# Designing a nanobody against the carrier domain of enniatin synthetase

How does a binder grip a surface where helices meet loops, and greasy side chains lie among charged ones and exposed backbone? It has to cover the nonpolar atoms while giving new partners to the polar groups it takes out of water. That is the problem posed by this site on the carrier domain of enniatin synthetase from Fusarium oxysporum.

Target sequence: FPISDIEITLCEEATEVFGMKVEISDHFFQLGGHSLLATKLISRIQHRLHVRVTVKDVFDSPVFADLAVIIRQGL

Starting nanobody: DVQLQASGGGSVQAGGSLRLSCVASQNISRFSTIGWYRQVPGSQRERVALIYAGAPSYAGSVEGRFTISRDNAKNSIYLQMNNLKPEDSAVYYCRAVDGDMYWGQGTQVTVSS

Structure prediction before any mutation:
């Protein structure tokens, strides 16, 4: 998958989880993210992209652009 | 239960200023994130400014023109909006997060060219 397809998917799913527009430069914790929201986000990403992503991945790479790189590496 | 009441919207000409206020029913020091979002019809709410761990963050389109601040003693969050542009016209919402997410009622900002 191109990184741009992963970024689009990640922002779409994060928008659903947070209930507001999420851009690739946004920061998971600054938006109010926590473990329950991380669990919801990774569940949606895993379903759409068939990739393993963990709550630790989200917490270690909380800028969505950085998280998209981690997700691509797991594909 | 947390209630947020936003006010201070209005109509202003381009280049003008407005100050938005949001009063919380709870001590605002409890929130991990406090901030302002805005929405135009047909779009999702978008981030304008927030404070997280004491540090402000701004959308690129408003940086240098808008300033977020808080007054814990008054349980209030402010958005000083300077050099307003027609593109800033939107309903502005305050938001607070403490594990749950709370939204205020919107206040309309209209900037005429």
């Amino acid at each position: 998958f191109p990184i741009s397809d992963i970024e689009i998917t990640l922002c779409e799913e994060a928008t659903e989880v947070f209930g507001m527009k999420v851009e690739i430069s946004d920061h998971f914790f600054q938006l109010g993210g926590h473990s329950l929201l991380a669990t919801k986000l990774i569940s949606r990403i895993q379903h759409r992209l068939h990739v393993r992503v963990t709550v630790k991945d989200v917490f270690d790479s909380p800028v969505f652009a950085d998280l998209a790189v981690i997700i691509r590496q797991g594909l | 239960d947390v209630q947020l009441q936003a006010s201070g919207g209005g109509s202003v000409q381009a280049g003008g200023s407005l100050r938005l206020s949001c009063v919380a029913s709870q001590n605002i020091s409890r929130f991990s994130t406090i901030g302002w979002y805005r929405q135009v019809p047909g779009s999702q709410r978008e981030r304008v400014a927030l404070i997280y761990a004491g540090a402000p963050s701004y959308a690129g389109s408003v940086e240098g023109r808008f300033t977020i601040s808080r007054d814990n003693a008054k349980n209030s969050i402010y958005l000083q909006m300077n050099n307003l542009k027609p593109e800033d016209s939107a309903v502005y919402y305050c938001r607070a997060v403490d594990g749950d997410m709370y939204w205020g009622q919107g206040t309309q900002v209209t900037v005429s060219s």

All structures and effects on binding described here come from computation, with none measured in the laboratory. Each design is made from and compared with the parent, meaning the best design so far. Numbering runs sequentially along each chain and follows no antibody scheme. Residues belong to the nanobody unless marked as the target's.

## Design 1: L50V and S57T

Problem: What happens when L50V and S57T put two beta-branched side chains into CDR2?

Solution: Computed binding goes down sharply. In the parent, L50 rests against target Q30 and S57 grazes it, whereas the variant has no reliable placement. Valine may be too short to reach that glutamine, but the two effects cannot be separated. Neither substitution is kept.

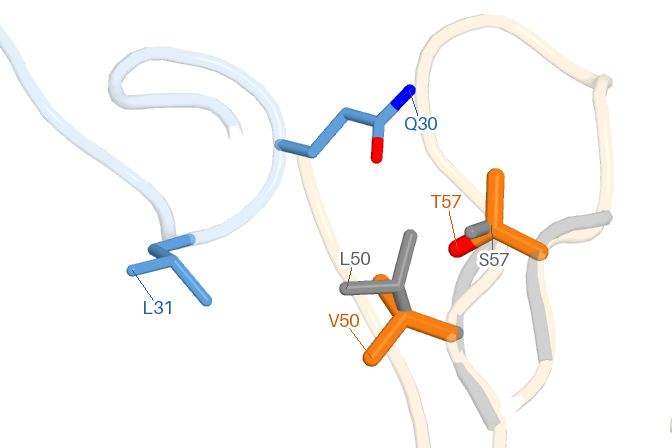
L50V and S57T overlaid on the parent's pose near target Q30 and L31, with old side chains gray, new ones orange and target residues blue. In every panel, a dashed line is a polar contact in that particular model; the discussion ignores those that don't recur across predictions.

## Design 2: S57G

Problem: How does removing a small CDR2 side chain through S57G affect the complex?

Solution: It is predicted to destabilize the complex, so serine stays. S57 only brushes target Q30, which hardly explains why the variant's binding mode becomes uncertain. Glycine may make the local backbone too flexible.

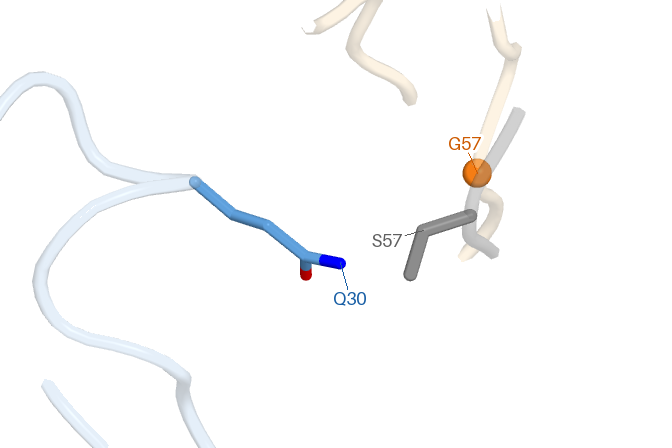
S57G beside target Q30.

## Design 3: S57T and R95K

Problem: What comes of two conservative substitutions, S57T in CDR2 and R95K in CDR3?

Solution: The predicted effect is strongly negative, and both are dropped. The parent's S57 is marginal to the contact with target Q30, but R95 lies against target M20 and hydrogen-bonds to the backbone of target L31. No dependable arrangement emerges for the variant. Lysine keeps the charge without arginine's flat guanidinium group, which may matter, although threonine could share the blame.

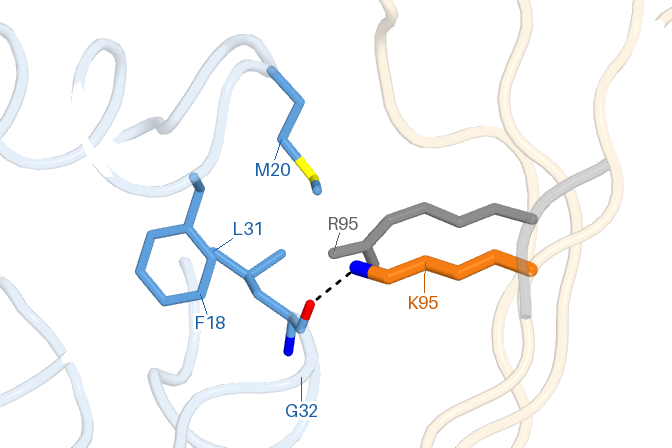
R95K among target F18, M20, L31 and G32.

## Design 4: Y52P

Problem: Y52P exchanges an aromatic ring in CDR2 for proline. Which way does computed binding move?

Solution: It goes down, and tyrosine is retained. Y52 covers target F29 and Q30, while the proline variant cannot be positioned with confidence. Proline offers less surface and restricts the backbone, and either could account for the loss.

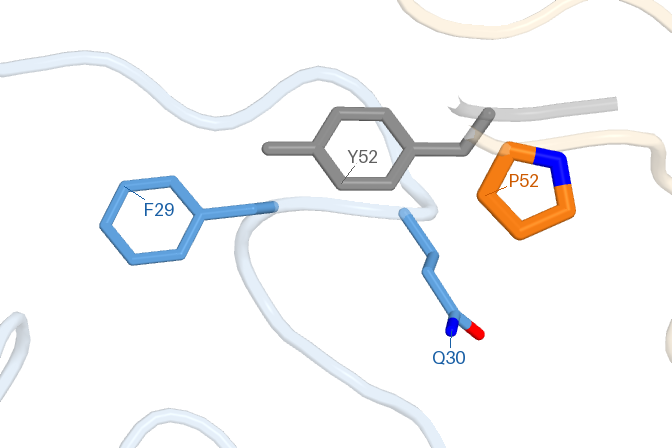
Y52P next to target F29 and Q30.

## Design 5: V97G

Problem: What does V97G, which strips a side chain from CDR3, do?

Solution: It is predicted to be very harmful and is discarded. V97 sits against target G32, and without it the docking is uncertain. A glycine in the target leaves its backbone open to close approach, and valine plausibly fills that space.

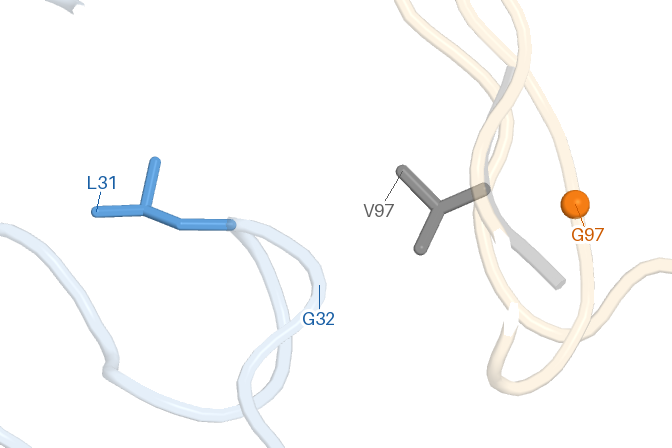
V97G near target L31 and G32.

## Design 6: R95E and G99K

Problem: R95E reverses one charge in CDR3 and G99K adds another. How does the pair fare?

Solution: It is predicted to destabilize the complex greatly, leaving the parent unchanged. R95 normally engages target M20 and L31, and the G99 backbone hydrogen-bonds to target H34. The variant gives no trustworthy structure to compare. A charged glutamate cannot donate a hydrogen bond to a backbone carbonyl as arginine can, though the lysine may also contribute.

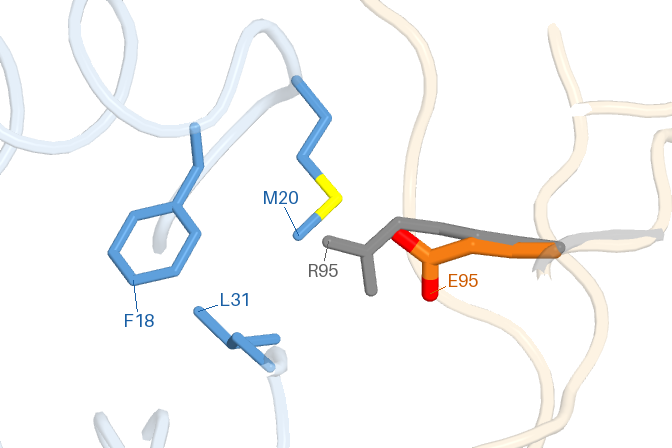
R95E superimposed on the parent's pose, with target F18, M20 and L31.

## Design 7: G99N

Problem: What follows when G99N alone adds a small polar side chain to CDR3?

Solution: Computed binding is about unchanged. The backbone hydrogen bond from G99 to target H34 gives way to a glancing contact from asparagine. This suggests that the position has room for a side chain and that the bond is dispensable in this parent. G99N is not carried forward.

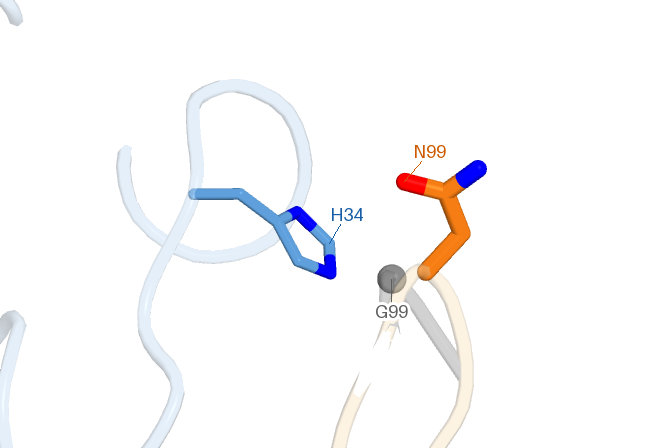
G99N beside target H34.

## Design 8: V97A

Problem: V97A leaves a single methyl group at this CDR3 position. What is the predicted effect?

Solution: It is negative, so valine remains. The parent's contact with target G32 is again replaced by an uncertain binding mode. Alanine costs less than glycine does, consistent with side-chain bulk either filling space or steadying the loop.

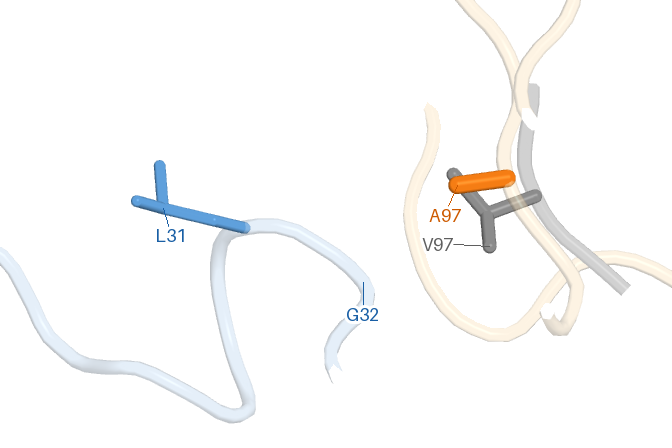
V97A near target L31 and G32.

## Design 9: T33Y

Problem: How does the complex respond when T33Y places a large ring in CDR1?

Solution: Computed binding falls steeply, and the substitution is rejected. T33 hydrogen-bonds to the backbone of target Q30, while the tyrosine variant finds no convincing fit. Both residues carry a hydroxyl, but tyrosine holds it much farther out, probably overshooting the partner and crowding the interface.

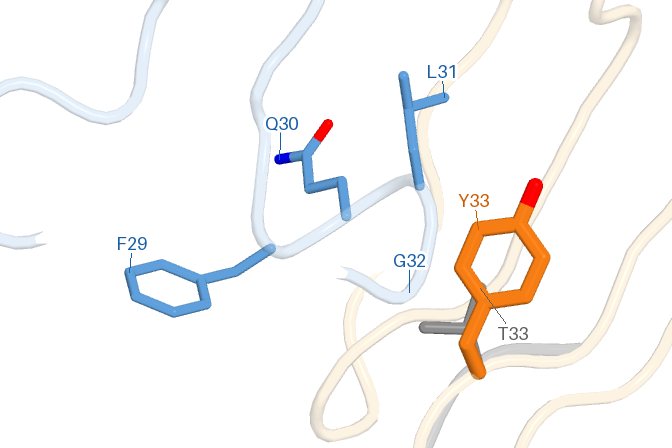
T33Y laid onto the parent's pose, with target F29, Q30, L31 and G32.

## Design 10: L50H

Problem: L50H trades a hydrocarbon side chain in CDR2 for a polar ring. What results?

Solution: The substitution is predicted to stabilize the complex. Leucine simply leans on target Q30, whereas histidine keeps that contact and adds a hydrogen bond to it. Satisfying the glutamine's polar amide likely explains the gain, which comes even though V97 draws away from target G32. This design becomes the parent.

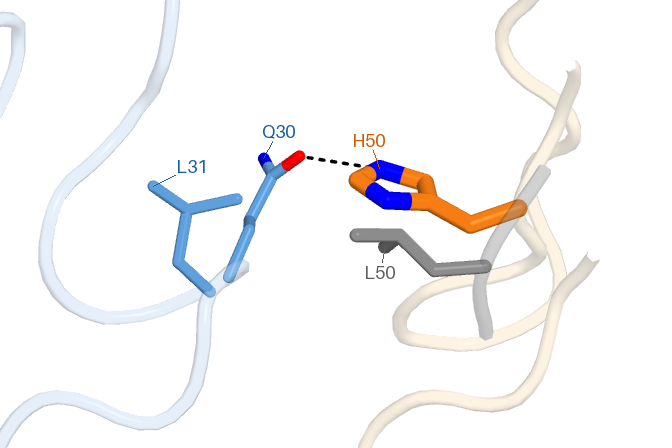
L50H with target Q30 and L31.

## Design 11: V97N and G99Y

Problem: What do V97N and G99Y, an amide and an aromatic ring in CDR3, do together?

Solution: They are predicted to be harmful, and the pair is set aside. Position 97 only skims target L31 and G32 with either residue, while Y99 settles against target H34, which glycine scarcely reaches in this parent. These contacts do not explain the decline. Asparagine might support the loop's shape less well than valine.

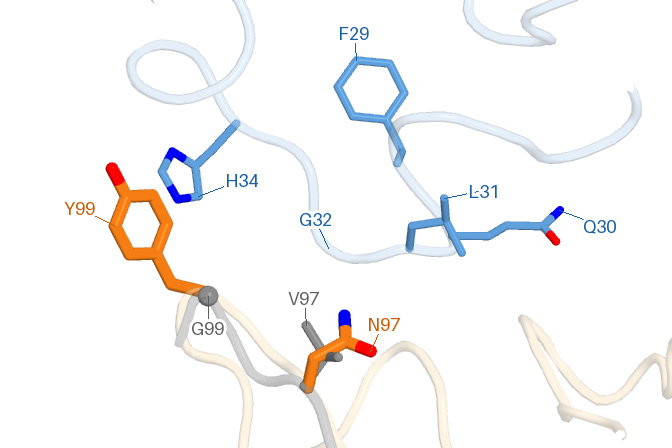
V97N and G99Y alongside target F29, Q30, L31, G32 and H34.

## Design 12: T33H and Y52W

Problem: T33H in CDR1 and Y52W in CDR2 both enlarge a side chain. How does this design compare?

Solution: Its computed binding is far lower, so neither is adopted. In the parent, T33 bonds to the backbone of target Q30 and Y52 presses on the same residue. The variant's placement is unreliable. Crowding around that glutamine is a reasonable guess, with either substitution a possible cause.

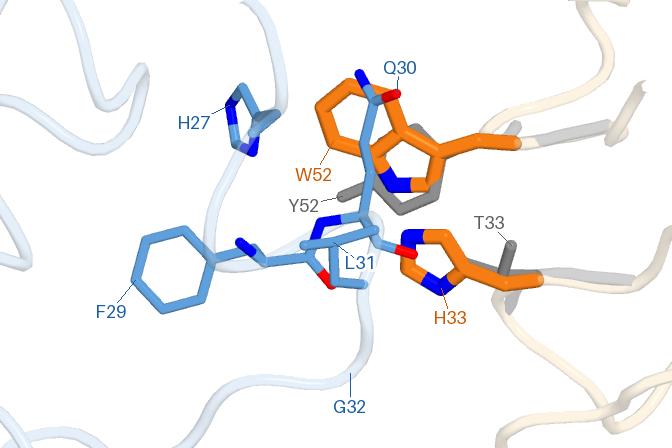
T33H and Y52W overlaid on the parent's pose, with target H27, F29, Q30, L31 and G32.

## Design 13: R95K

Problem: What does R95K in CDR3 do on its own?

Solution: It is predicted to destabilize the complex severely, and arginine stays. Lysine preserves the hydrogen bond to the backbone of target L31 but loses the packing against target M20. New contacts elsewhere, from framework Q44 to target M20 and from V97 to target G32, do not compensate. Arginine's reach and flat surface therefore seem to matter beyond its charge.

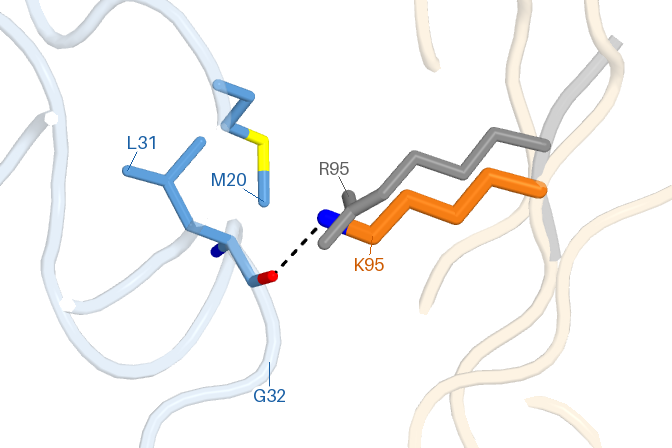
R95K near target M20, L31 and G32.

## Design 14: H50L and G99F

Problem: H50L restores leucine in CDR2, and G99F puts a phenyl ring in CDR3. What is the balance?

Solution: The predicted effect is negative, and the parent stands. F99 lies against target H34 and bonds to it through its backbone, and V97 regains target G32. However, L50 touches target Q30 without a hydrogen bond, and Q44 slips off target T15. Given design 10, losing histidine is the likelier cause.

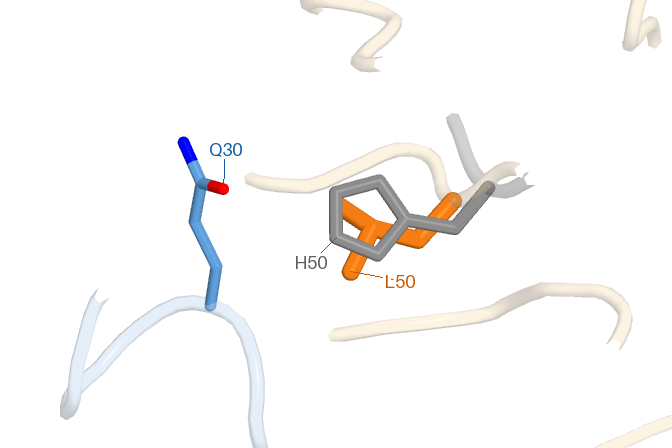
H50L beside target Q30.

## Design 15: G99Y and M101H

Problem: G99Y and M101H bring two polar rings into CDR3. What happens?

Solution: Computed binding goes up, and both pass into the new parent. Where glycine hardly meets target H34, Y99 rests on it and forms a backbone hydrogen bond to it. H101 keeps methionine's contacts with target F18 and G32 and adds a hydrogen bond to the latter's backbone. Both positions now combine packing with polar bonding, a plausible source of the gain, but neither can be credited alone.

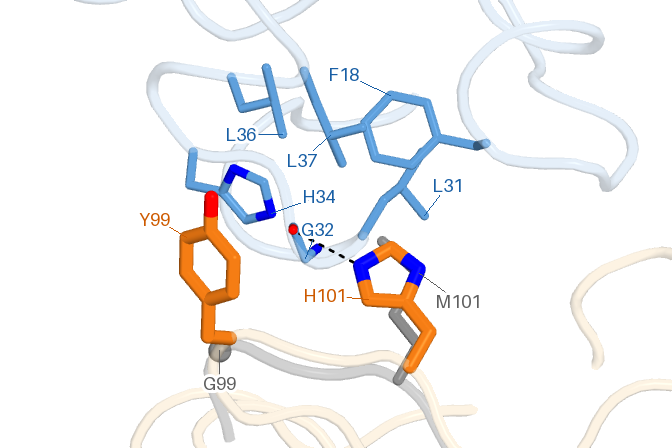
G99Y and M101H among target F18, L31, G32, H34, L36 and L37.

## Design 16: Y52V and Y99L

Problem: What if two tyrosines become aliphatic, through Y52V in CDR2 and Y99L in CDR3?

Solution: The pair is predicted to be highly harmful, and both tyrosines are kept. The parent sets Y52 against target Q30 and Y99 against target H34, but the variant has no well-defined binding mode. Smaller branched side chains may cover a flat amide or ring poorly, although each one's share of the loss is unknown.

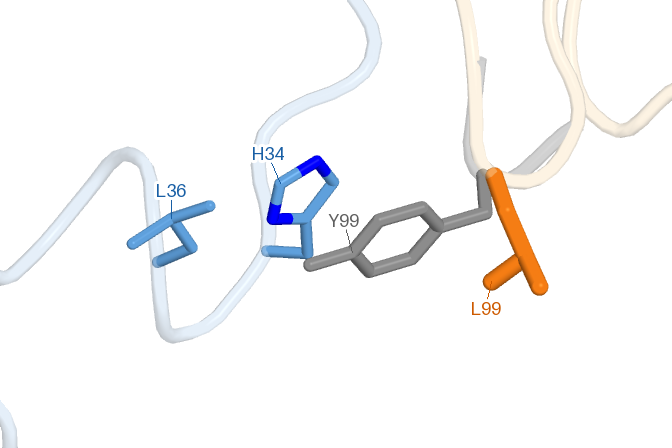
Y99L superimposed on the parent's pose, with target H34 and L36.

## Design 17: H50L and H101I

Problem: H50L in CDR2 and H101I in CDR3 make two histidines nonpolar. Where does that lead?

Solution: Computed binding drops a long way, so the histidines remain. In the parent they hydrogen-bond to target Q30 and the backbone of target G32, respectively. Neither new side chain can do so, which is a likely reason, though the variant's structure is too uncertain to confirm it.

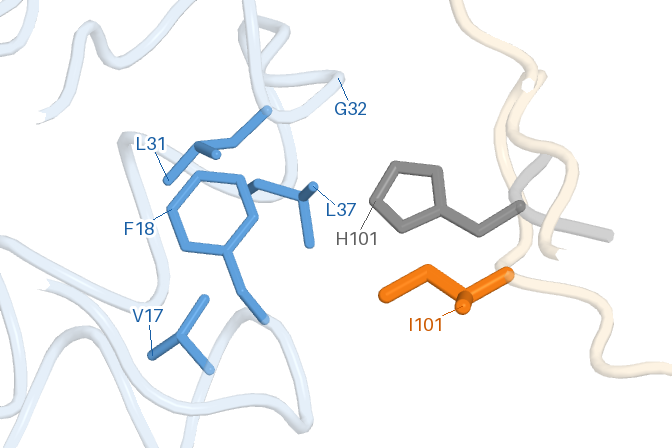
H101I near target V17, F18, L31, G32 and L37.

## The resulting nanobody

The best design overall is design 15, carrying L50H, G99Y and M101H. Its computed binding is far above that of the starting nanobody, and its interface is predicted with moderate confidence.

Final sequence: DVQLQASGGGSVQAGGSLRLSCVASQNISRFSTIGWYRQVPGSQRERVAHIYAGAPSYAGSVEGRFTISRDNAKNSIYLQMNNLKPEDSAVYYCRAVDYDHYWGQGTQVTVSS

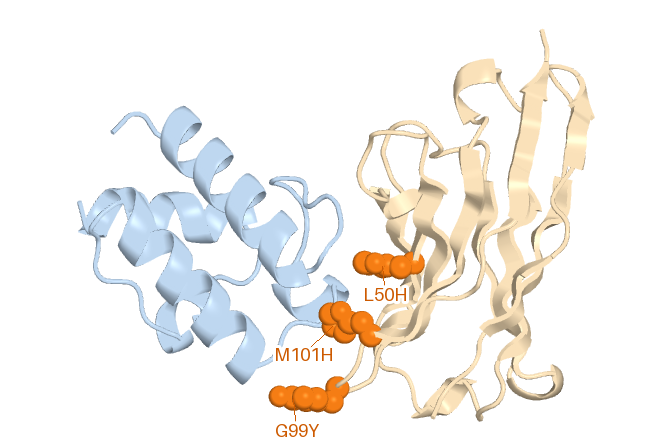
The whole final complex, with the target pale blue, the nanobody pale orange and the side chains changed by L50H, G99Y and M101H as orange spheres.

## What this target wants from a binder

The predictions favor residues that pack and hydrogen-bond at once along the target's stretch from Q30 to H34. Around target Q30, they prefer a small hydroxyl side chain at nanobody position 33, histidine at 50 and tyrosine at 52. In CDR3, they call for arginine at 95 to span target M20 and L31. They also favor Y99 together with H101, the first meeting target H34 and the second target F18 and G32.

The framework supplies the rest of the modelled interface, though no substitution tests it. Y37, Q44 and W103 surround target M20, R45 pairs backbone to backbone with target K21, and R47 forms a salt bridge with target D26.

The predictions argue against lysine in place of R95, a bulky ring at 33, proline at 52, glycine at 57 and a smaller residue at 97. They also disfavor exchanging the interface's polar rings for aliphatic side chains, which can cover this surface but cannot hydrogen-bond to it.